Designing an antibody Fv against a Streptomyces ANTAR domain protein

The target is an ANTAR domain-containing protein from an unclassified Streptomyces.

Target sequence: MSEDHDLVEKITALHEEVARLRLAVASDAVVDQAIGVVITLGTLRPEEGWEVLQAVARQTGTKLLDVADHLVRWAHSGWLPDTLEQALDAALTRDAR

Starting Fv, numbered sequentially along each chain: VH: EVQLQESGPGLVKPSETLSLTCTVSGFKVRFHPMSWVRQPPGKGLEWLGVMNVLGTVNYNSVFKSRLTISKDNSKNQVSLKLSSVTAADTAVYYCAREANIPSPKDYWGQGTLVTVSS VL: DIVLTQSPDSLAVSLGERATINCRASESLYEEGFNALHWFQQKPGQPPKLLIYRASTRLSGIPDRFSGSGSRTDFTLTISSLQAEDVAVYYCHQFNGVLSTFGGGTKVEIK

Folding the sequences together gives this model.
């Protein structure tokens, strides 16, 4: 009964926690990768790249993680939604000043 | 409107360097992969290389030792240099935007014929 | 390196009849939910023009008689009813973010 059910519940909870922590680590990595893309593109310092990434997210109303995913994929595929491209261009132009 | 225009000398002597420039309007080359492609008379398309969005160039291995692709984001231009040319390098040279999600707009220049002759 | 092999090299088809052009890739072109294989038409003295992208999607303004099919390594361009203006050389093309490749081309003529 309860001992077997309690153990199964604890194992399940631990598996879910491990999965959640792995996802959080993967999400942070995607954002860091996107910062790398941006700093390469604009010849920026990392903190400036972070600011550009945030500006693009704000200007487009797009979640930061989704912007990061698009930028990482764009570095490989060469495709970026027009709205993200325009926001990126504007943010990079502002920083160059 | 998108326009890509190749320019450069139409005649180049053997052993010299072929130099072409693609001037783009309607989009910024900074944000798009740009390729050079050539077509010898009566033959198929030969891809030469691509400048990716991060500024890395990937060359066709056949031409890698003689080929340089560069860009100037401020002028919105992509350039091609091919050294030590021979008659086999006679071709129409095109610049093109690489695309995985193309639009109805034209992504190729009109092409420019370069003849290698004494 | 990815190789695209087109067949046939040339094709003669009567007006109003079907033309079929094949392209085989040396490795799968399926990436991120789509096949990165494109079809271009080139008429004499003109640059290539995009017809079909991602294997099966017609570019806006391309007549319905052009269709693309296939997946991974085997792709087909079909012209369901050949018109005089369809006389051209057709190329398959791929770009994987690193290298771009063209097939050898297929010349389509009126029989």
């Amino acid at each position: 009964m309860s001992e077997d059910h309690d153990l199964v519940e604890k194992i399940t909870a631990l598996h879910e926690e491990v999965a959640r922590l792995r996802l959080a680590v993967a999400s942070d990595a995607v954002v860091d990768q996107a910062i790398g893309v941006v700093i390469t593109l604009g010849t920026l310092r990392p903190e400036e790249g972070w600011e550009v990434l945030q500006a693009v997210a704000r200007q487009t109303g797009t979640k930061l993680l989704d912007v990061a995913d698009h930028l990482v994929r764009w570095a490989h595929s060469g495709w970026l939604p027009d709205t993200l491209e325009q926001a990126l261009d504007a943010a990079l132009t502002r920083d160059a000043r | 409107e998108v326009q890509l225009q190749e320019s450069g000398p139409g005649l180049v002597k053997p052993s010299e360097t072929l130099s072409l420039t693609c001037t783009v309007s309607g989009f910024k080359v900074r944000f798009h992969p740009m390729s050079w492609v050539r077509q010898p008379p009566g033959k198929g398309l030969e891809w030469l290389g691509v400048m990716n969005v991060l500024g890395t160039v990937n060359y066709n291995s056949v031409f890698k030792s003689r080929l340089t692709i560069s860009k100037d984001n401020s002028k919105n231009q992509v350039s091609l240099k091919l050294s030590s040319v021979t008659a086999a390098d006679t071709a129409v040279y095109y610049c093109a935007r690489e695309a995985n999600i193309p639009s109805p707009k034209d992504y190729w220049g009109q092409g420019t014929l370069v003849t290698v002759s004494s | 390196d990815i190789v695209l092999t087109q067949s046939p090299d040339s094709l003669a088809v009567s007006l109003g009849e079907r033309a079929t052009i094949n392209c085989r890739a040396s490795e799968s072109l399926y990436e991120e939910g789509f096949n990165a294989l494109h079809w271009f038409q080139q008429k004499p003295g003109q640059p290539p023009k995009l017809l079909i992208y991602r294997a099966s999607t017609r570019l806006s303004g391309i007549p319905d008689r052009f269709s693309g099919s296939g997946s991974r390594t085997d792709f087909t361009l079909t012209i369901s009813s050949l018109q005089a203006e369809d006389v051209a050389v057709y190329y398959c093309h791929q770009f994987n973010g690193v290298l771009s490749t063209f097939g050898g081309g297929t010349k389509v003529e009126i029989k």

All structures and binding outcomes here are computed predictions rather than measurements.

We begin with the starting Fv as the reference, meaning the best design so far. Its heavy L54, in CDR-H2, rests against target T40 and A75. Does the heavy L54R variant lose predicted affinity for the target?

Result: Yes, much of the predicted affinity is lost, and no reliable bound structure emerges. A long, charged arginine is probably a poor substitute for leucine against these small, uncharged side chains.

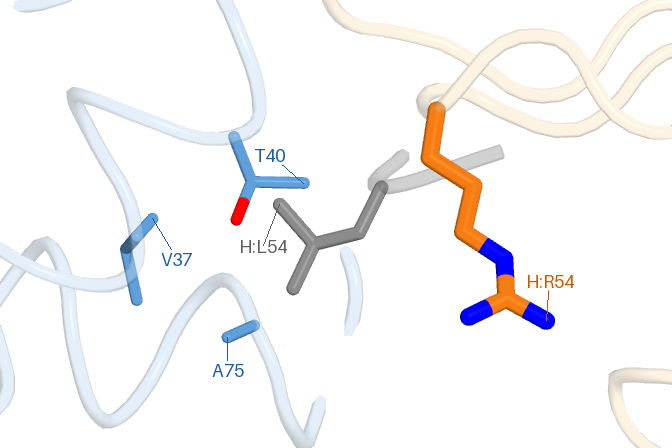
Heavy L54R near target V37, T40 and A75, with the old side chain gray, the new one orange and target residues blue. These views use one predicted model apiece and draw its polar contacts as dashes; the description keeps to bonds found in a majority of the models.

Heavy F31, in CDR-H1, sits among target L41, W74, E85, L88, D89 and L92, with a backbone hydrogen bond to W74. Is heavy F31I likely to strengthen binding?

Result: No, it is predicted to weaken binding greatly, and the Fv cannot be placed with confidence. Isoleucine is also hydrophobic, so this pocket may need the reach and flat face of a ring.

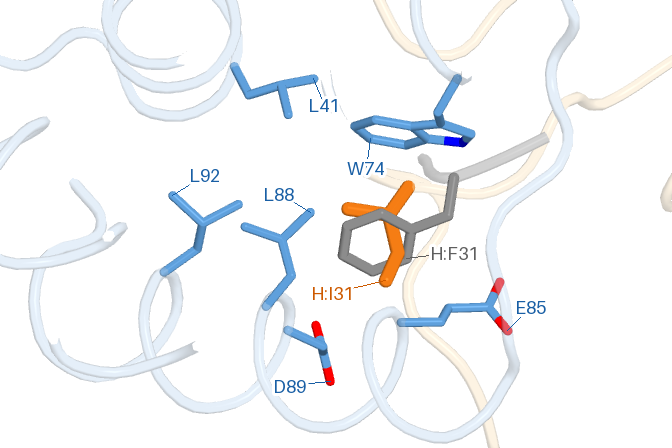
Heavy F31I among target L41, W74, E85, L88, D89 and L92.

Heavy K105 in CDR-H3 and light F34 in CDR-L1 make no consistent contact, while light F95 in CDR-L3 grazes target S77. Does heavy K105F with light F34Y/F95D outperform the reference at predicted binding?

Result: No, it underperforms by a wide margin, and the modelled complex is uncertain. Trading a ring for a charge at light 95 might disturb the Fv's own packing, but no single replacement can be blamed.

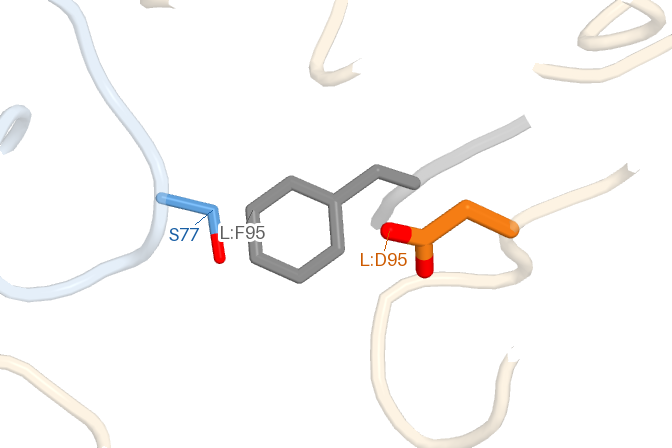
Light F95D beside target S77.

Heavy V53, in CDR-H2, lies against target W74 and A75. Heavy N100 in CDR-H3 brushes target S77, and light N96 in CDR-L3 brushes target H76. What does heavy V53W/N100D with light N96D do to the interaction?

Result: It greatly loosens the predicted interaction, leaving no dependable structure. Tryptophan may be too bulky for the space valine fills, although either added negative charge could also be responsible.

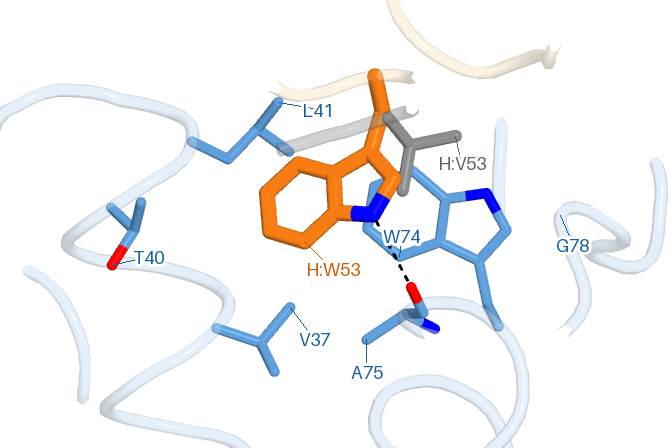
Heavy V53W with target V37, T40, L41, W74, A75 and G78.

Heavy I101, in CDR-H3, leans on target W79. Would the heavy I101E variant be expected to bind less well than the reference?

Result: No, it is predicted to bind better, and it becomes the reference. Glutamate still lies against target W79, so the contacts do not explain the gain. Possibly its methylene groups cover the ring while its charged tip stays in water.

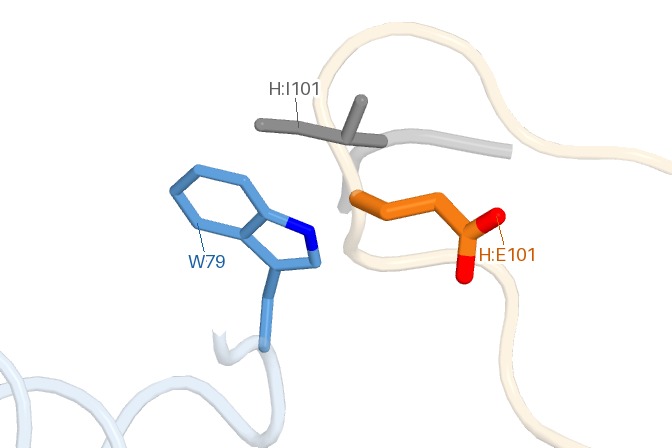
Heavy I101E beside target W79.

Heavy R30, in CDR-H1, hydrogen bonds to the backbone of target L41 and touches target L92. Does the heavy R30M variant lose predicted affinity?

Result: No, predicted affinity is preserved, and the reference keeps its arginine. Methionine settles against target L41, and this nonpolar contact may roughly repay the ones given up.

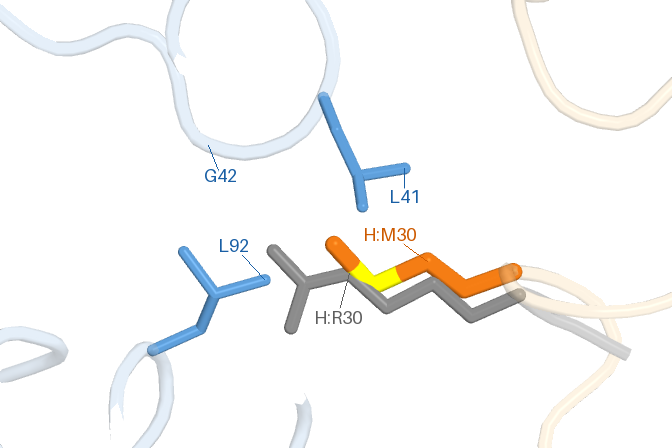
Heavy R30M near target L41, G42 and L92.

With heavy E101 now in place, heavy L54 rests on target T40. Is heavy L54R likely to strengthen binding in this setting?

Result: No, it is predicted to weaken binding. Arginine leaves target T40 and only skims A75 and H76. As before, the likely cost is the loss of leucine's nonpolar packing with little in return.

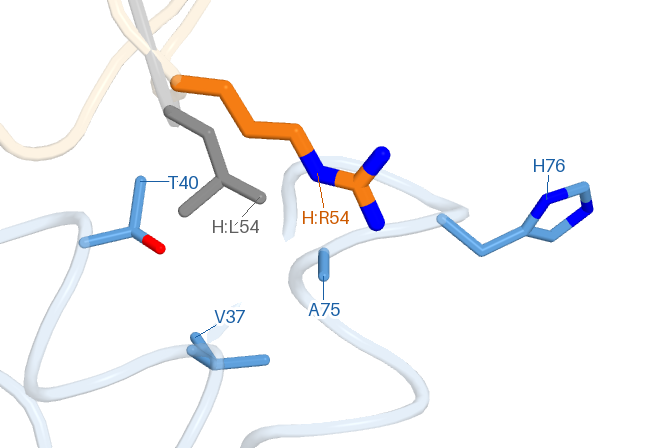
Heavy L54R with target V37, T40, A75 and H76.

In CDR-H1, heavy K28 forms a salt bridge with target D89, heavy R30 meets target L41 and L92, and heavy F31 contacts target W74, E85, L88 and D89. Does heavy K28R/R30N/F31V outperform the reference at predicted binding?

Result: No, it underperforms severely, with no trustworthy model of the complex. Losing the ring at heavy 31 is a plausible cause, given heavy F31I, but the other replacements may contribute.

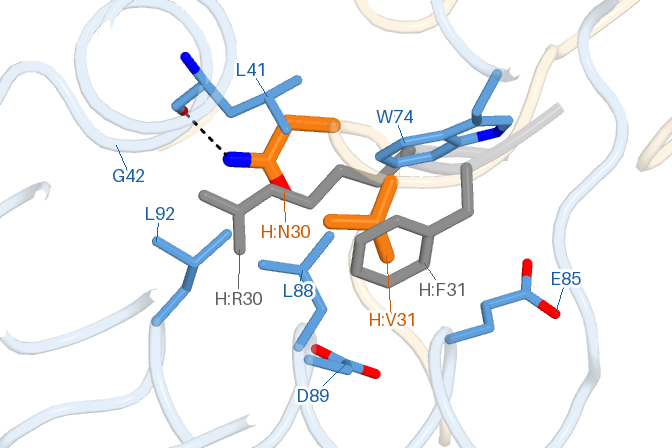
Heavy R30N/F31V near target L41, W74, E85, L88, D89 and L92.

Heavy P102, in CDR-H3, sits against target W79. What does heavy P102Y do to the interaction with the target?

Result: It loosens the predicted interaction. Tyrosine keeps the contact with target W79 and adds S77, so touching more of the target is not enough. Proline restricts the backbone, and it may hold this loop in a useful shape.

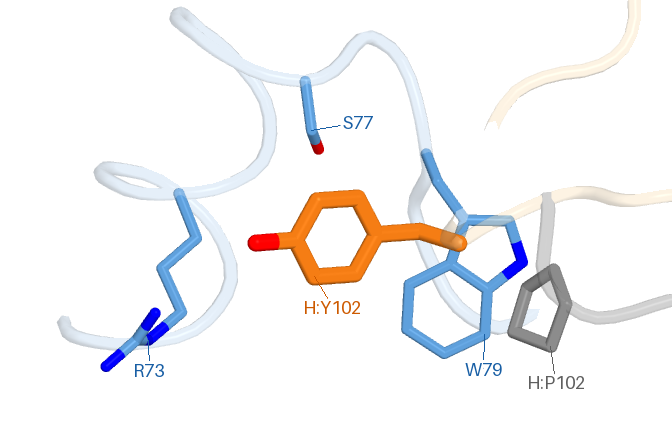
Heavy P102Y with target R73, S77 and W79.

Return to heavy F31, which has its backbone hydrogen bond to target W74 and nestles among W74, E85, L88 and D89. Would the heavy F31Y variant be expected to bind less well than the reference?

Result: No, it is predicted to bind better, and heavy F31Y joins I101E in the reference. Tyrosine keeps those contacts, reaches target L41 and L92, and hydrogen bonds to D89, while heavy R30 loses touch with target L92. A ring tipped with a hydroxyl seems well matched to a hydrophobic pocket with an acidic edge.

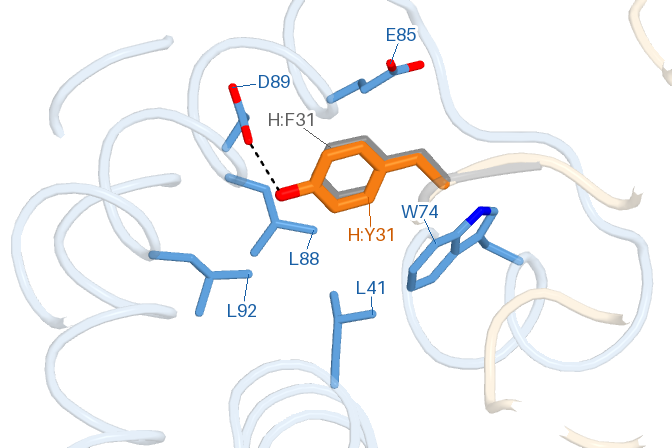
Heavy F31Y among target L41, W74, E85, L88, D89 and L92.

Light V98, in CDR-L3, has no lasting contact with the target. Does the light V98F variant lose predicted affinity?

Result: No, predicted affinity is preserved, and the replacement is not carried forward. Phenylalanine reaches target H76, but that contact appears to add little, perhaps because it remains partly exposed to water.

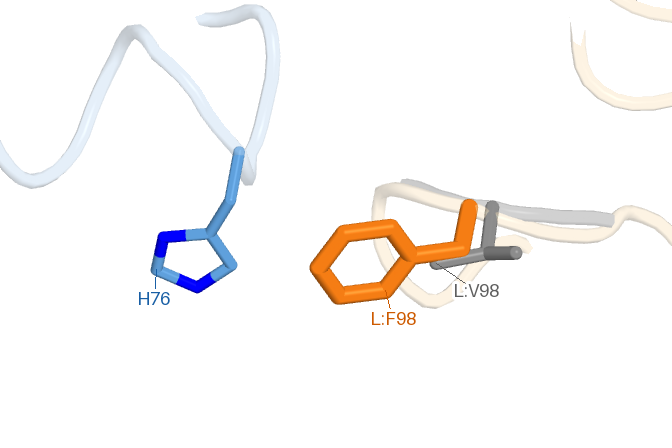
Light V98F beside target H76.

Heavy Y31 fills the pocket by target W74 and D89, heavy P33 in CDR-H1 lies on target G78, and heavy N100 now hydrogen bonds to the backbone of target S77. Is heavy Y31N/P33L/N100L likely to strengthen binding?

Result: No, predicted binding is far weaker, and the Fv finds no convincing position. The design removes a ring, a rigid proline and a hydrogen-bonding side chain at heavy 100 together, so their costs cannot be separated.

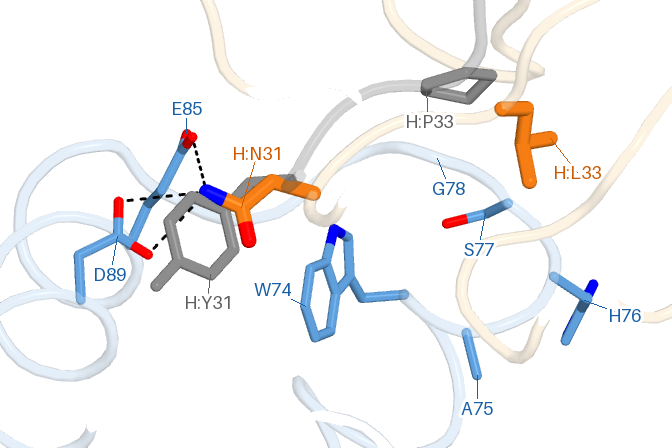
Heavy Y31N/P33L near target W74, G78, E85 and D89.

Heavy R30 and N100 hydrogen bond to the target backbone at L41 and S77 respectively, and heavy Y31 to target W74 and D89. Does heavy R30L/Y31I/N100V outperform the reference at predicted binding?

Result: No, it falls far short, and its modelled contacts are too uncertain to read. These aliphatic side chains cannot form hydrogen bonds, and isoleucine at heavy 31 is already costly alone, though each replacement's share here is unknown.

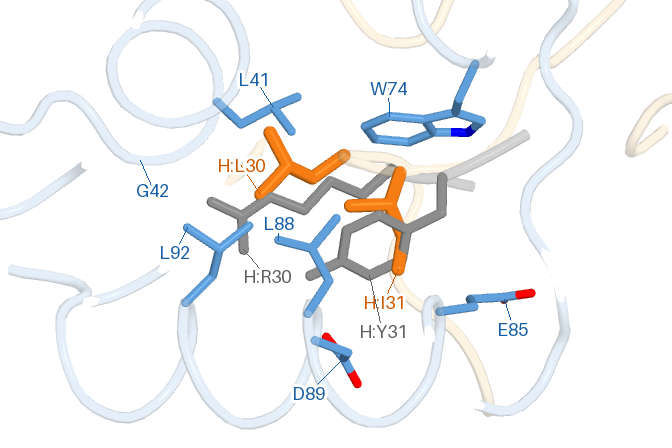
Heavy R30L/Y31I near target L41, W74, E85, L88, D89 and L92.

Light G97, in CDR-L3, makes only glancing contact with target H76 and S77. What does light G97R do to the interaction?

Result: Nothing notable; the predicted interaction holds, and the reference keeps glycine. Arginine lies more fully against target H76 and S77 but gains no salt bridge. There seems to be room here for a large side chain, with little reward for it.

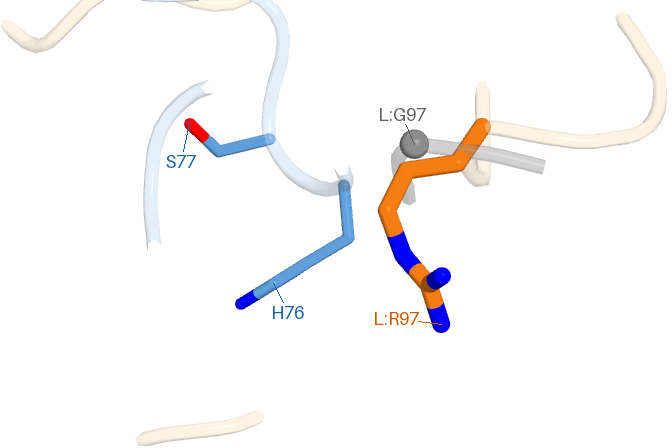
Light G97R beside target H76 and S77.

Consider heavy Y31 by itself, with its ring among target L41, W74, L88 and L92, next to E85 and D89. Would the heavy Y31D variant be expected to bind less well than the reference?

Result: Yes, it is predicted to bind far less well, with no credible bound arrangement. Aspartate is probably too short to fill the pocket, and target E85 and D89 may repel it.

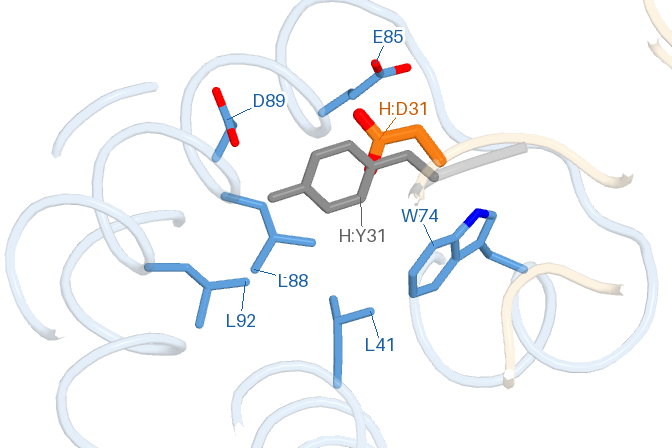
Heavy Y31D laid onto the earlier design's pose, with target L41, W74, E85, L88, D89 and L92.

Now take the opposite charge at heavy Y31, whose hydroxyl meets target D89. Does the heavy Y31R variant lose predicted affinity?

Result: Yes, predicted affinity drops sharply, and the complex is again poorly defined. Arginine could in principle pair with the target's acids, but charge apparently cannot stand in for an aromatic ring among the hydrophobic residues.

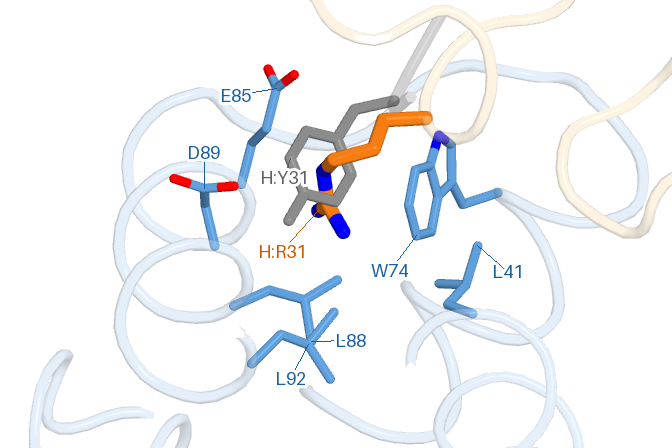
Heavy Y31R among target L41, W74, E85, L88, D89 and L92.

Heavy R30 touches target L41 and hydrogen bonds to its backbone, while heavy N52 and T56 in CDR-H2 have no regular target partner. Is heavy R30M/N52R/T56I likely to strengthen binding?

Result: Yes, stronger binding is predicted, and this design becomes the reference. Heavy M30 rests on target L41, heavy R52 just reaches target A75 and H76, and heavy I56 makes no stable contact. Nearby, heavy L54 gains contact with target W74. Since heavy R30M alone is neutral in an earlier reference, a shift in CDR-H2 may be what helps, but no replacement can be credited individually.

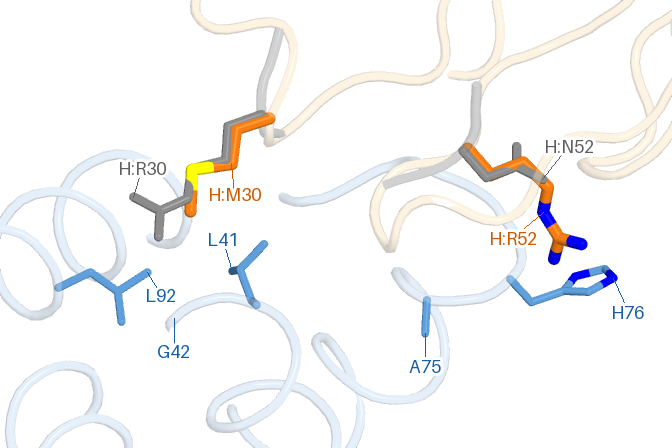
Heavy R30M/N52R with target L41, G42, A75, H76 and L92.

That design is the best overall. It carries heavy R30M/F31Y/N52R/T56I/I101E with an unchanged light chain, has a confidently modelled interface, and is predicted to bind far better than the starting Fv.

Final sequence: VH: EVQLQESGPGLVKPSETLSLTCTVSGFKVMYHPMSWVRQPPGKGLEWLGVMRVLGIVNYNSVFKSRLTISKDNSKNQVSLKLSSVTAADTAVYYCAREANEPSPKDYWGQGTLVTVSS VL: DIVLTQSPDSLAVSLGERATINCRASESLYEEGFNALHWFQQKPGQPPKLLIYRASTRLSGIPDRFSGSGSRTDFTLTISSLQAEDVAVYYCHQFNGVLSTFGGGTKVEIK

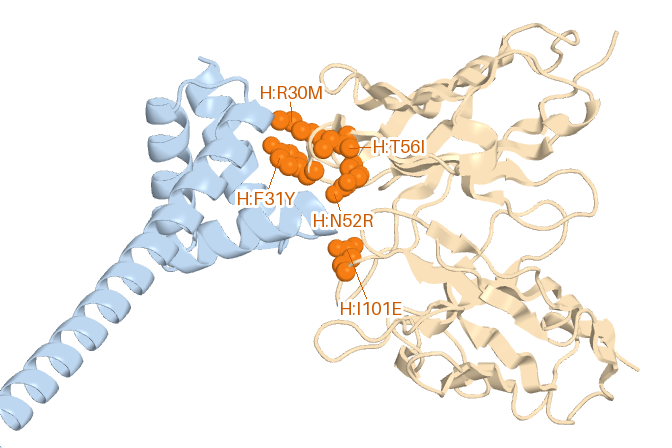
The whole final complex, with the target pale blue, the binder pale orange and side chains that differ from the start as orange spheres.

What, then, does this target want from a binder? Above all, the predictions favor an aromatic ring at heavy 31, set among target L41, W74 and L88, and preferably tyrosine, which also hydrogen bonds to target D89. Around it, the final model pairs heavy K28 with target D89 and heavy H32 with target E85, although neither is tested alone.

The predictions also favor keeping modest nonpolar side chains in CDR-H2, with heavy V53 against target W74 and A75, and heavy L54 against target V37, L41 and W74. Methionine serves about as well as arginine at heavy 30, and heavy M30, R52 and I56 are favored as a set. At target W79, the preferred partners are glutamate at heavy 101 and proline at heavy 102, with heavy N100 bonded to the backbone of target S77 and heavy P33 on target G78. Light E32 forms a salt bridge with target R73 in the final model, and light V98 touches target H76.

The predictions argue against aliphatic or charged residues at heavy 31, arginine at heavy 54 and tyrosine at heavy 102. Larger side chains at light 97 and 98 are tolerated, but their added contact brings no predicted gain.